# Tuning a minibinder against a KTSC domain-containing protein

The target is a KTSC domain-containing protein from Eubacteriales, possibly just one domain of it, and the binder is an 84-residue miniprotein. Every structure and binding outcome here comes from a prediction model, not from measurement.

Target sequence: MISLNLTNVKDFMSHLLLSETFDNFYFIEGEIVTFNTFTIDGYIQKDFFDSDAELTEYSYWKNLREYCFSLIRGKRTPLSFRLVFSLSRENMERTVRKSTPSLNPDDVQGLYLNIRYDGSHLACVTGTSFKTFSLDKSLEHAWDDMVKKFLKQKKIEFEEE

Starting design: NPEVERMTISEVLGDILMYLMNNFGPDGAPTKKEAKEKLDKYLDRFSPKYQKKIKKAVKDYDPDNKDAFVDEMMIILRQIAKDN

Predicted complex (target, then binder):
């Protein structure tokens, strides 16, 4: 787990709300605090769809970002927000096979990227979750390194904390 | 504008995004003149294609229907972001 201070807020908000940068991440959950607390659960409600539809477990960010924009929008900045992304199941499995091939992807709950705004600072915090914790920290370190490389590739400025 | 010329395109898009977020909320909206003045600062950073789209959106801007303007501008900004 690493925490990265996102130092260029305007640039990051453009990546979050305008660019395709985060489009193919799952959106797990979010909380936006303004005059009320708004929560968003990214878990797909399969009962909403016909029984034969092929569905992902969670919505992609690209499908939810407009709602988040509408909640943040106003003359006052939010008191706080947090957005929890993860790699899609497919991309998580590809990452496990590449970085820790001895690990069964089915033992991994997820590889997470938490965006947090506290009213002053914007941070990105990594997370790795296992269904059973019986392996070394190789996947956690690989994910931390991948997140830093991803941010650098997108030219998103950060400082490690 | 010298300040705008030092910004990256991503920073320019973010600045316009922040303007849309902070000024088109439930408590009111800018006048057409105010919106035009703000956006004119950035026009030279975009291709002629996008300059035309932004100018048309501003020309069509009605403060009593501000959501239509915000929706159109978000479409334009996302197109610019995709092209860069």
């Amino acid at each position: 787990m690493i925490s990265l201070n996102l130092t260029n807020v305007k640039d990051f908000m453009s990546h979050l709300l305008l660019s395709e940068t985060f489009d193919n991440f799952y959106f797990i959950e979010g909380e936006i605090v303004t005059f009320n607390t708004f929560t968003i659960d990214g878990y797909i409600q399969k009962d909403f769809f016909d029984s034969d539809a092929e569905l992902t477990e969670y919505s992609y960010w690209k499908n939810l970002r407009e709602y988040c924009f509408s909640l943040i929008r106003g003359k006052r900045t939010p008191l706080s927000f947090r957005l929890v992304f993860s790699l899609s199941r497919e991309n998580m499995e590809r990452t496990v096979r590449k970085s820790t091939p001895s690990l069964n992807p089915d033992d991994v709950q997820g590889l997470y990227l938490n965006i947090r705004y506290d009213g002053s600072h914007l941070a990105c915090v990594t997370g790795t979750s296992f269904k059973t914790f019986s392996l070394d920290k190789s996947l956690e370190h690989a994910w931390d390194d991948m997140v830093k490389k991803f941010l650098k590739q997108k030219k998103i400025e950060f400082e490690e904390e | 504008n010298p300040e705008v010329e030092r910004m990256t395109i991503s920073e320019v898009l973010g600045d316009i995004l922040m303007y849309l977020m902070n000024n088109f909320g439930p408590d009111g909206a800018p006048t057409k003149k105010e919106a035009k003045e703000k956006l004119d600062k950035y026009l030279d950073r975009f291709s002629p294609k996008y300059q035309k789209k932004i100018k048309k959106a501003v020309k069509d801007y009605d403060p009593d229907n501000k959501d239509a303007f915000v929706d159109e501008m978000m479409i334009i900004l996302r197109q610019i972001a995709k092209d860069n």

The binder meets the target mainly through helices 2 and 5. At the center, its Leu17, Met18, Met21, Val70, Met74 and Leu77 cover a hydrophobic patch formed by the target's Met13, Leu17, Leu18, Phe69 and Ile72. On one side, the binder's Ser10, Glu11 and Asp15 make polar contacts with the target's Asp11, Asn8 and Lys10, respectively. On the other, the end of helix 2 and the loop after it run along the target's Arg73, Gly74 and Lys75.

Each variant is built on the running best and compared with it. Mutations always refer to binder residues.

## 1. Gly25→Ser

Gly25 sits in the loop after helix 2, where it only brushes the target's Arg73 and Gly74.

Relative to the starting design, Gly25→Ser is predicted to favor complex formation, and the variant becomes the running best. The serine packs against the target's Gly74 and Lys75. A small side chain probably adds contact where glycine offers little, and it may also make the loop less floppy.

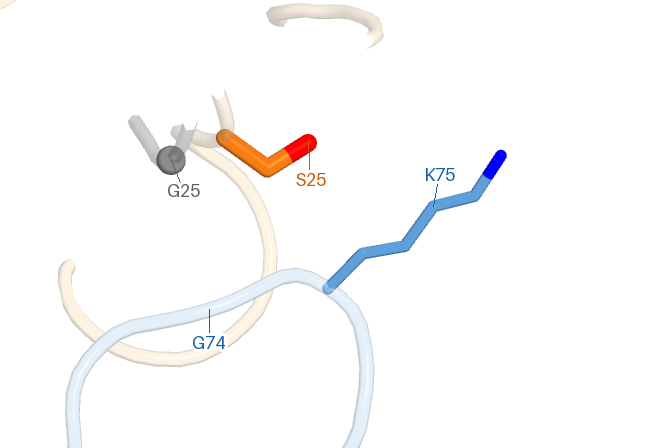
Gly25→Ser beside the target's Gly74 and Lys75, with the old side chain in gray, the new one in orange and target residues in blue. These views use one predicted model apiece and draw its polar contacts as dashes; the text goes by what most predictions agree on, which may be fewer bonds.

## 2. Val12→Ile/Pro26→Lys

Val12 lies in helix 2 and Pro26 in the following loop. Neither makes lasting contact with the target.

For Val12→Ile/Pro26→Lys, predicted binding is higher, and both mutations are carried forward. The new residues stay off the target too, although the binder's Met18 now packs on the target's Lys10. The benefit may be indirect, through the binder's own packing or loop shape, and cannot be assigned to either mutation.

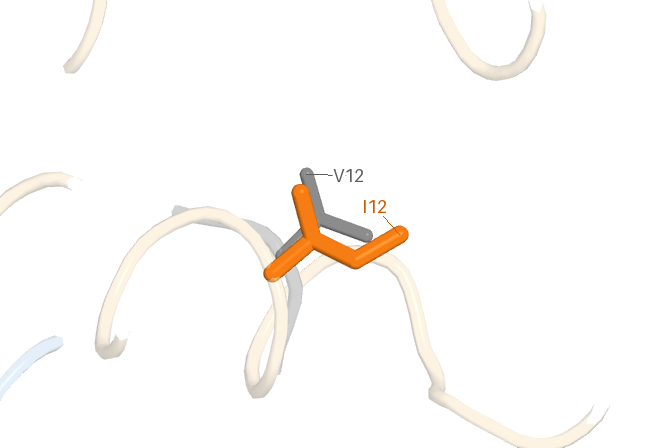
Val12→Ile, with no target residue close enough to be drawn.

## 3. Gly14→Asn

Gly14, on helix 2, lightly touches the target's Lys10 and Ser14.

With Gly14→Asn introduced, modelled affinity falls. The asparagine packs on the target's Lys10 and hydrogen-bonds to its Ser14, and the binder's Leu17 and Met18 gain packing as well. But the binder's Ser10 loses its hydrogen bond to the target's Asp11, and Glu11 lets go of the target's Asn8. A side chain here seems to shift the helix, giving up contacts worth more than those it adds.

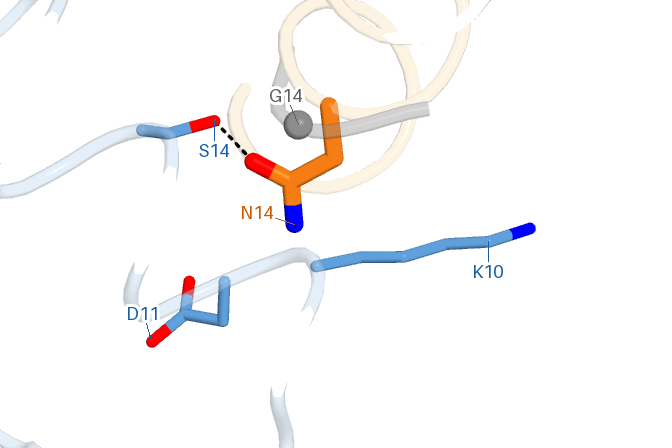
Gly14→Asn with the target's Lys10, Asp11 and Ser14.

## 4. Leu17→Lys

The binder's Leu17 projects from helix 2 onto the target's Met13, Leu17, Leu18 and Phe69.

The Leu17→Lys variant is predicted to bind far less strongly than the running best. No reliable pose emerges, so there are no new contacts to read. The likely problem is burying a charge among hydrophobic side chains, which cannot replace the water a lysine gives up.

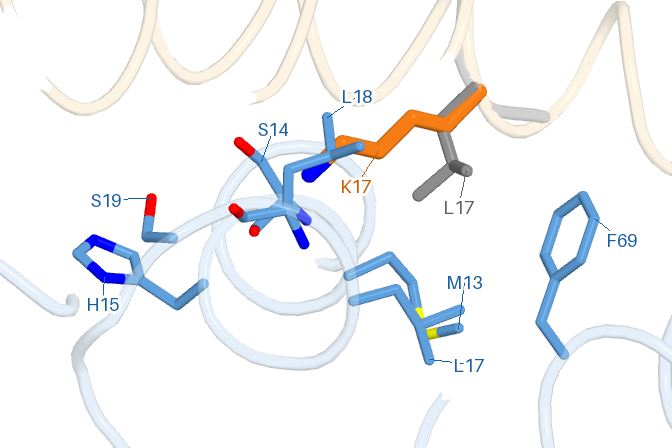
Leu17→Lys, laid onto the earlier design's pose, with target residues including Met13, Leu17, Leu18 and Phe69.

## 5. Asp27→Gly

Asp27 is a loop residue that, in the running best, just grazes the target's Lys75.

Asp27→Gly is probably indistinguishable from the running best in predicted binding, and it is not kept. Glycine grazes the same lysine. Opposite charges can look like a useful pair, but this exposed aspartate apparently contributes little.

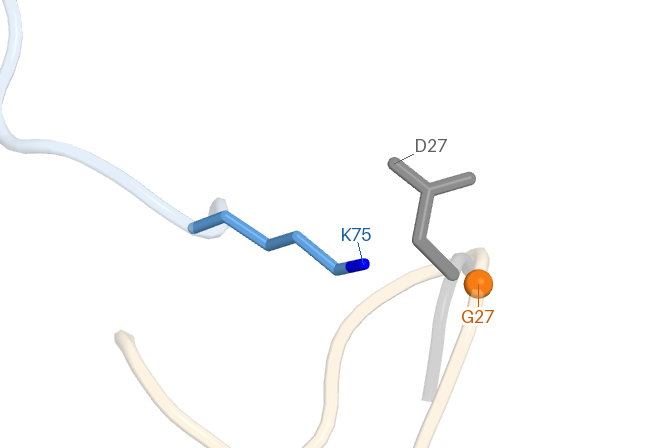
Asp27→Gly near the target's Lys75.

## 6. Glu11→Asp

Glu11, early in helix 2, packs against the target's Asn8 and hydrogen-bonds to it.

Predicted affinity after Glu11→Asp stands below that of the running best. The aspartate no longer engages Asn8 and lies close to the target's own Asp11. The binder's Asp15 also stops packing on the target's Lys10, though Met18 gains contact with the target's Met13. One methylene shorter, the side chain probably cannot reach its partner and leaves its charge beside another negative one.

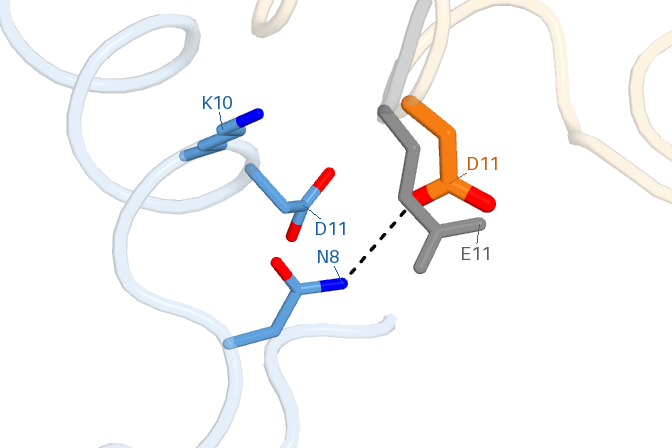
Glu11→Asp with the target's Asn8, Lys10 and Asp11.

## 7. Glu11→Gln/Arg78→Glu

Glu11 holds the target's Asn8. Arg78, on helix 5, hydrogen-bonds to the backbone of the target's Leu17 and packs on its Leu18, while sitting near the like-charged Arg65.

Relative to the running best, Glu11→Gln/Arg78→Glu is predicted to strongly disfavor complex formation. The model cannot place the binder with confidence. Glutamate might seem a better neighbor for the target's Arg65, but it cannot donate a hydrogen bond as arginine does. That loss may matter, though the change at position 11 could also be responsible.

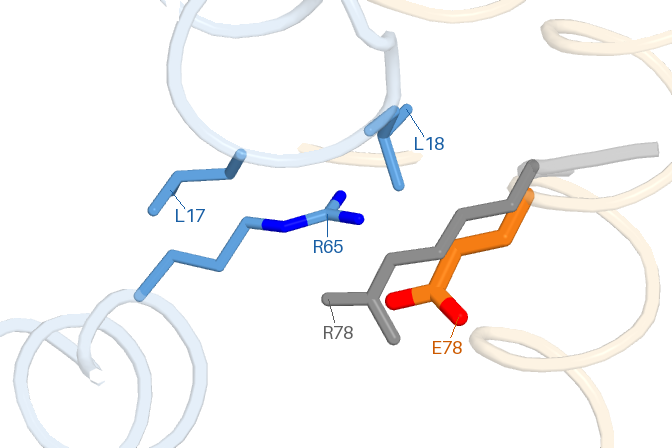
Arg78→Glu with the target's Leu17, Leu18 and Arg65.

## 8. Leu13→Phe

Leu13, in helix 2, makes only glancing contact with the target's Ser14 and Leu18.

For Leu13→Phe, computed binding is much lower. The ring does pack on the target's Leu18, but the binder's Glu11 loses its hold on the target's Asn8, and Asp15 no longer packs on Lys10. The bulkier residue may disturb how helix 2 is seated, at a cost to the polar contacts nearby.

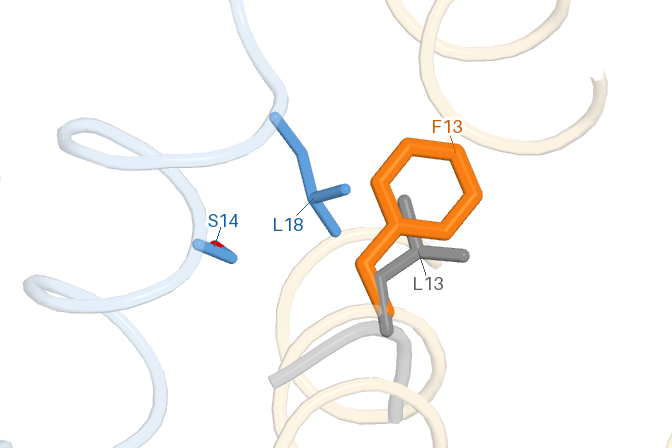
Leu13→Phe with the target's Ser14 and Leu18.

## 9. Glu11→Met/Asp15→Ser

These residues are one turn apart on helix 2. Glu11 hydrogen-bonds to the target's Asn8, and Asp15 packs on the target's Lys10 and forms a salt bridge with it.

With Glu11→Met/Asp15→Ser introduced, predicted affinity drops sharply, and no dependable pose is found. Methionine is a poor hydrogen-bond partner, and serine cannot make a salt bridge. Removing both acids plausibly loosens this whole edge, although their separate shares are unknown.

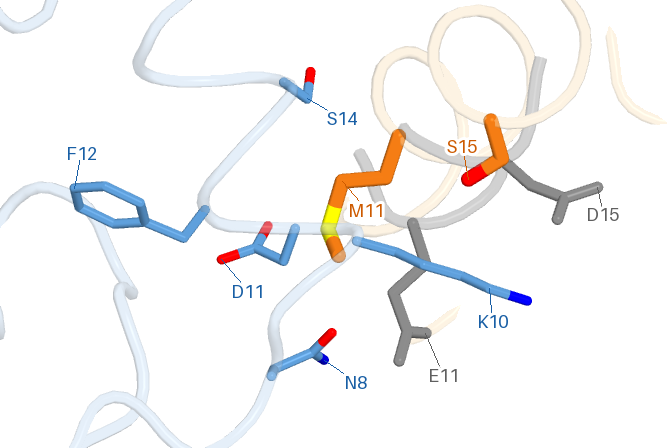
Glu11→Met/Asp15→Ser, laid onto the earlier design's pose, with target residues including Asn8, Lys10 and Asp11.

## 10. Leu13→Val

This time Leu13, at the fringe of the target's Ser14 and Leu18, is replaced by something smaller.

In the model, the Leu13→Val variant binds much less strongly than the running best. Valine makes the same faint contacts, and the binder's Met18 shifts from the target's Lys10 to its Met13. These changes hardly explain so large a loss. Since both a larger and a smaller residue do badly, leucine's shape may be needed to support helix 2 within the binder.

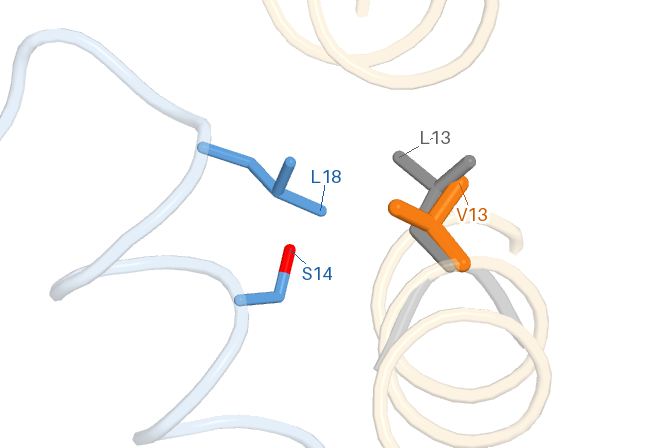
Leu13→Val with the target's Ser14 and Leu18.

## 11. Asp67→Asn/Ala81→Gly

Both positions are on helix 5. Asp67 forms a salt bridge with the target's Arg73, and Ala81 packs on the target's Leu18 and Ser19.

Asp67→Asn/Ala81→Gly is probably a looser binder than the running best, by prediction. Asparagine keeps a hydrogen bond to Arg73 without the charge pairing, while glycine leaves Leu18 and only skims Ser19. Either weakened contact could account for the result, as could glycine's poor fit to a helix.

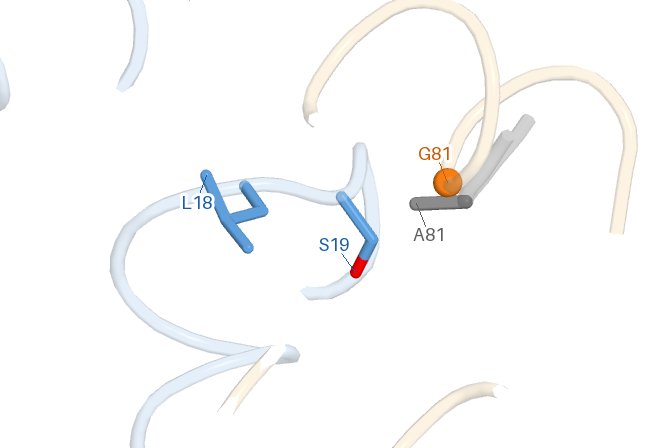
Ala81→Gly with the target's Leu18 and Ser19.

## 12. Glu11→Gly

This mutation removes the side chain with which Glu11 packs on and hydrogen-bonds to the target's Asn8.

Modelled affinity after Glu11→Gly stands far below that of the running best. Glycine merely brushes the target's Asp11, and the binder's Asp15 loses its packing on Lys10. Together with the aspartate variant, this suggests that reaching Asn8 helps secure the neighboring contacts. Glycine may also destabilize the helix, which would fit the larger loss.

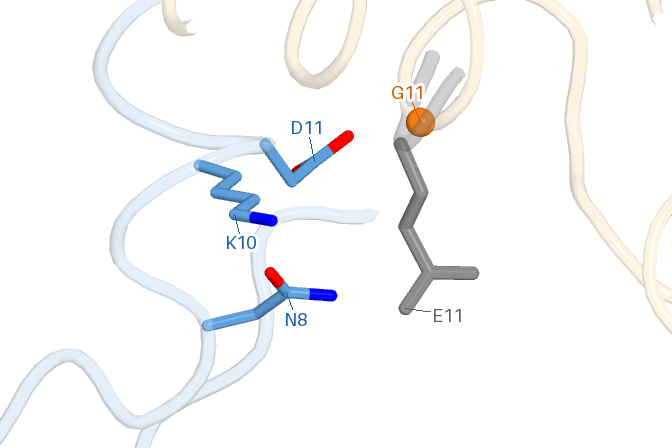
Glu11→Gly with the target's Asn8, Lys10 and Asp11.

## 13. Ser10→Thr

Ser10, near the start of helix 2, hydrogen-bonds to the target's Asp11.

Relative to the running best, Ser10→Thr is expected to disfavor complex formation. Threonine packs against Asp11, but the hydrogen bond is gone. It still has a hydroxyl, so the added methyl group probably keeps that hydroxyl from pointing toward the carboxylate.

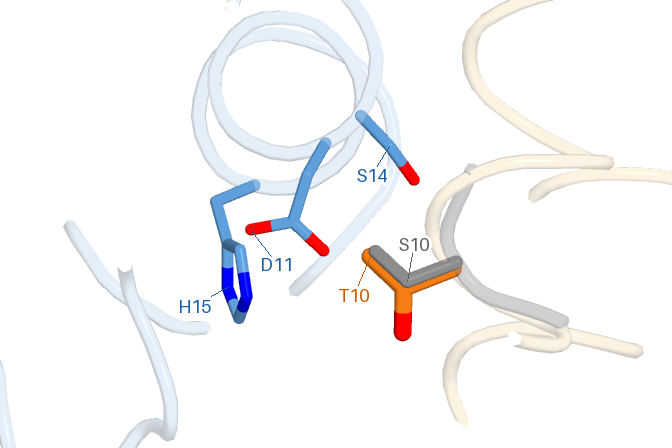
Ser10→Thr with the target's Asp11, Ser14 and His15.

## 14. Gly28→Thr

Gly28 lies in the loop after helix 2 and has no consistent contact with the target.

For Gly28→Thr, predicted binding is higher, and this variant becomes the running best. Threonine touches the target's Lys75 only lightly, which seems too little to explain the gain. Replacing a flexible glycine may help the loop hold a shape that suits the target.

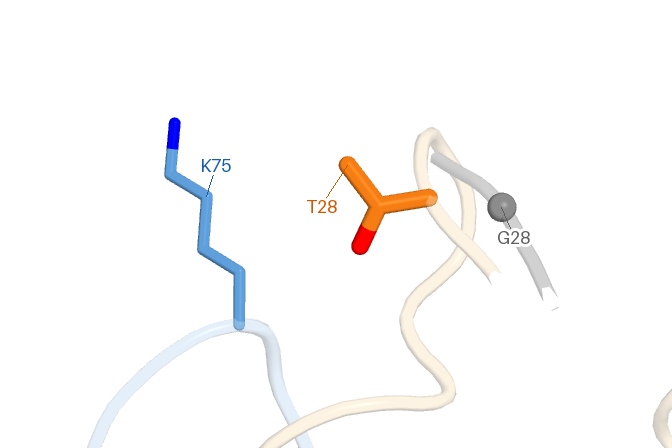
Gly28→Thr near the target's Lys75.

## 15. Gly14→Arg/Met21→Pro

Gly14 lies close to the target's Lys10 and Ser14. Farther along helix 2, Met21 packs on the target's Met13, Phe69 and Ile72, and its backbone hydrogen-bonds to that of the target's Gly74.

With Gly14→Arg/Met21→Pro introduced, computed affinity falls steeply, and the binder has no trustworthy pose. Both mutations are suspect. Arginine puts a large positive side chain near Lys10, at a position where even asparagine is unfavorable. Proline removes a long hydrophobic side chain and tends to distort helices.

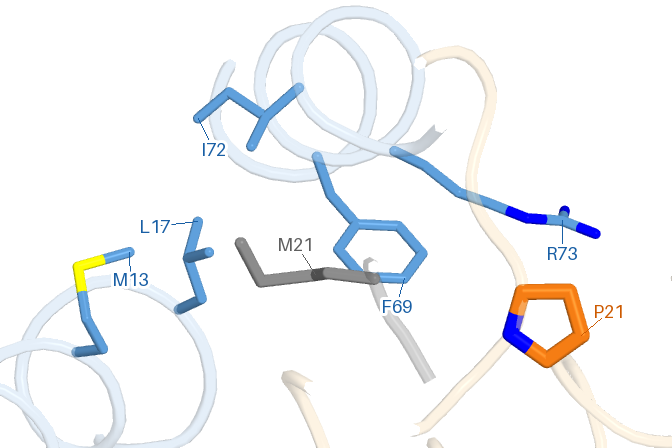
Met21→Pro, laid onto the earlier design's pose, with target residues including Met13, Phe69 and Ile72.

## 16. Leu20→Asp

Leu20, late in helix 2, has only slight contact with the target's Arg73.

The Leu20→Asp variant is expected to bind far less strongly than the running best. The model settles on no convincing pose, despite the positive residues on the nearby target loop. Leucine's faint contact does not account for this. It may instead belong to the binder's own hydrophobic packing, where a charge would be disruptive.

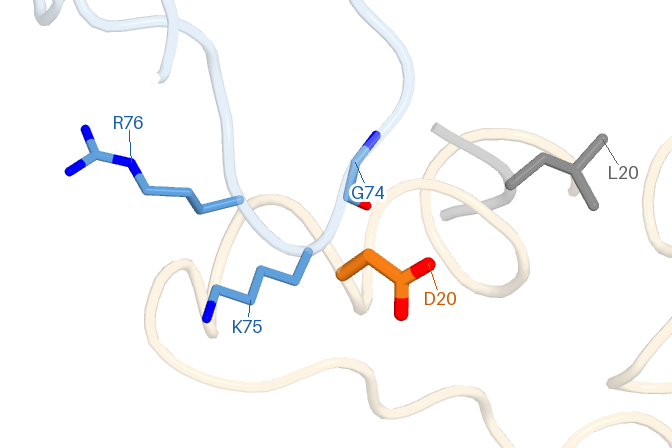
Leu20→Asp, laid onto the earlier design's pose, with the target's Gly74, Lys75 and Arg76.

## 17. Ser10→Asp/Leu17→Phe

On helix 2, the binder's Ser10 hydrogen-bonds to the target's Asp11, and its Leu17 rests on the target's Met13, Leu17, Leu18 and Phe69.

Ser10→Asp/Leu17→Phe is predicted to be much looser than the running best, with no reliable placement on the target. Aspartate would replace a hydrogen-bond donor with a negative charge facing Asp11, and phenylalanine may be too bulky for the leucine's site. The pair does not reveal whether phenylalanine alone would be tolerated.

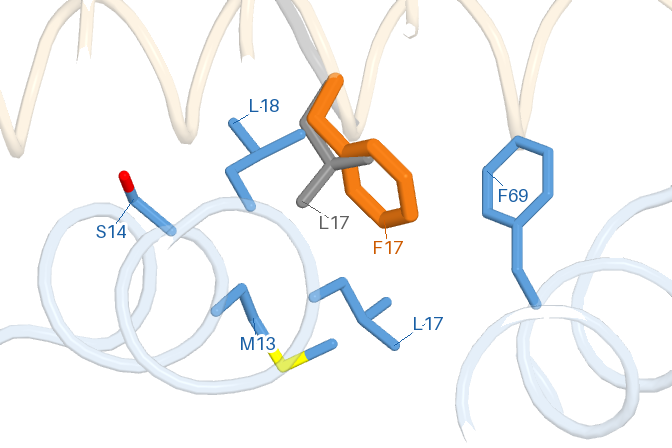
Leu17→Phe, laid onto the earlier design's pose, with target residues including Met13, Leu17, Leu18 and Phe69.

## 18. Leu77→Val

Leu77, on helix 5, packs against the target's Leu18.

Predicted affinity after Leu77→Val stands far below that of the running best. Valine still packs on Leu18, so the contacts offer no clear explanation. Being shorter and branched next to the backbone, it may fill the space less well and suit the helix less.

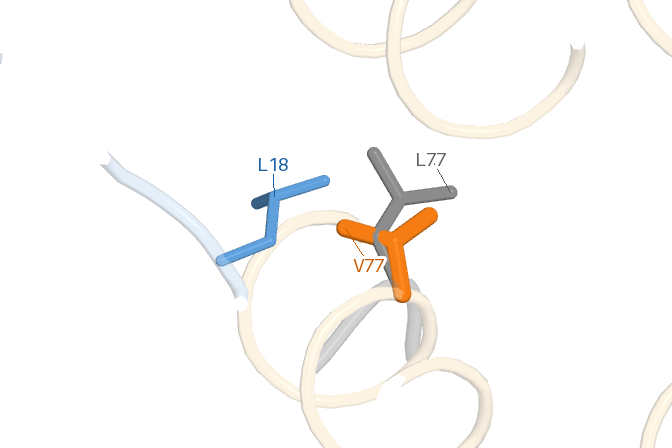
Leu77→Val with the target's Leu18.

## The final design

The best design overall is variant 14, which carries Val12→Ile/Gly25→Ser/Pro26→Lys/Gly28→Thr. It is predicted to bind far better than the starting design, with a confidently modelled interface.

Final sequence: NPEVERMTISEILGDILMYLMNNFSKDTAPTKKEAKEKLDKYLDRFSPKYQKKIKKAVKDYDPDNKDAFVDEMMIILRQIAKDN

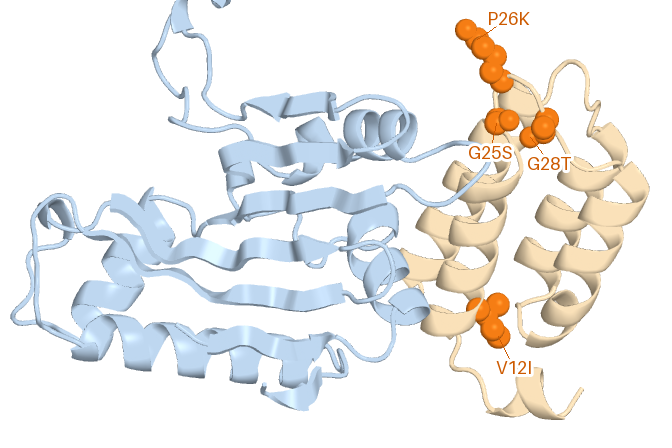
The final complex, with the target in pale blue, the binder in pale orange and side chains that differ from the start as orange spheres.

## What this target wants from a binder

The predictions favor a closely fitted hydrophobic center. The binder's Leu17, Met21, Val70, Met74 and Leu77 cover the target's Met13, Leu17, Leu18, Phe69 and Ile72, with Met18 alongside on the target's Val9 and Lys10. Avoid a charge at binder position 17 or a shorter side chain at 77. Leucine is also preferred at 13 and 20, although both make little contact with the target.

At the polar edge, the predictions favor serine at 10 for the target's Asp11, a full-length glutamate at 11 for its Asn8, and glycine at 14, where space appears tight. Even Ser10→Thr and Glu11→Asp lower modelled binding. The binder's Asp15 and Asp67 pair with the target's Lys10 and Arg73, while Arg78 bonds to the target's backbone and Ala81 packs on its Leu18. These look worth keeping, though they are changed only in double mutants, as is Met21.

The most room for predicted improvement lies in the binder loop facing the target's Gly74 and Lys75. Small polar side chains do better than glycine at 25 and 28, Lys26 is favored in combination with Ile12, and the acid at 27 appears dispensable.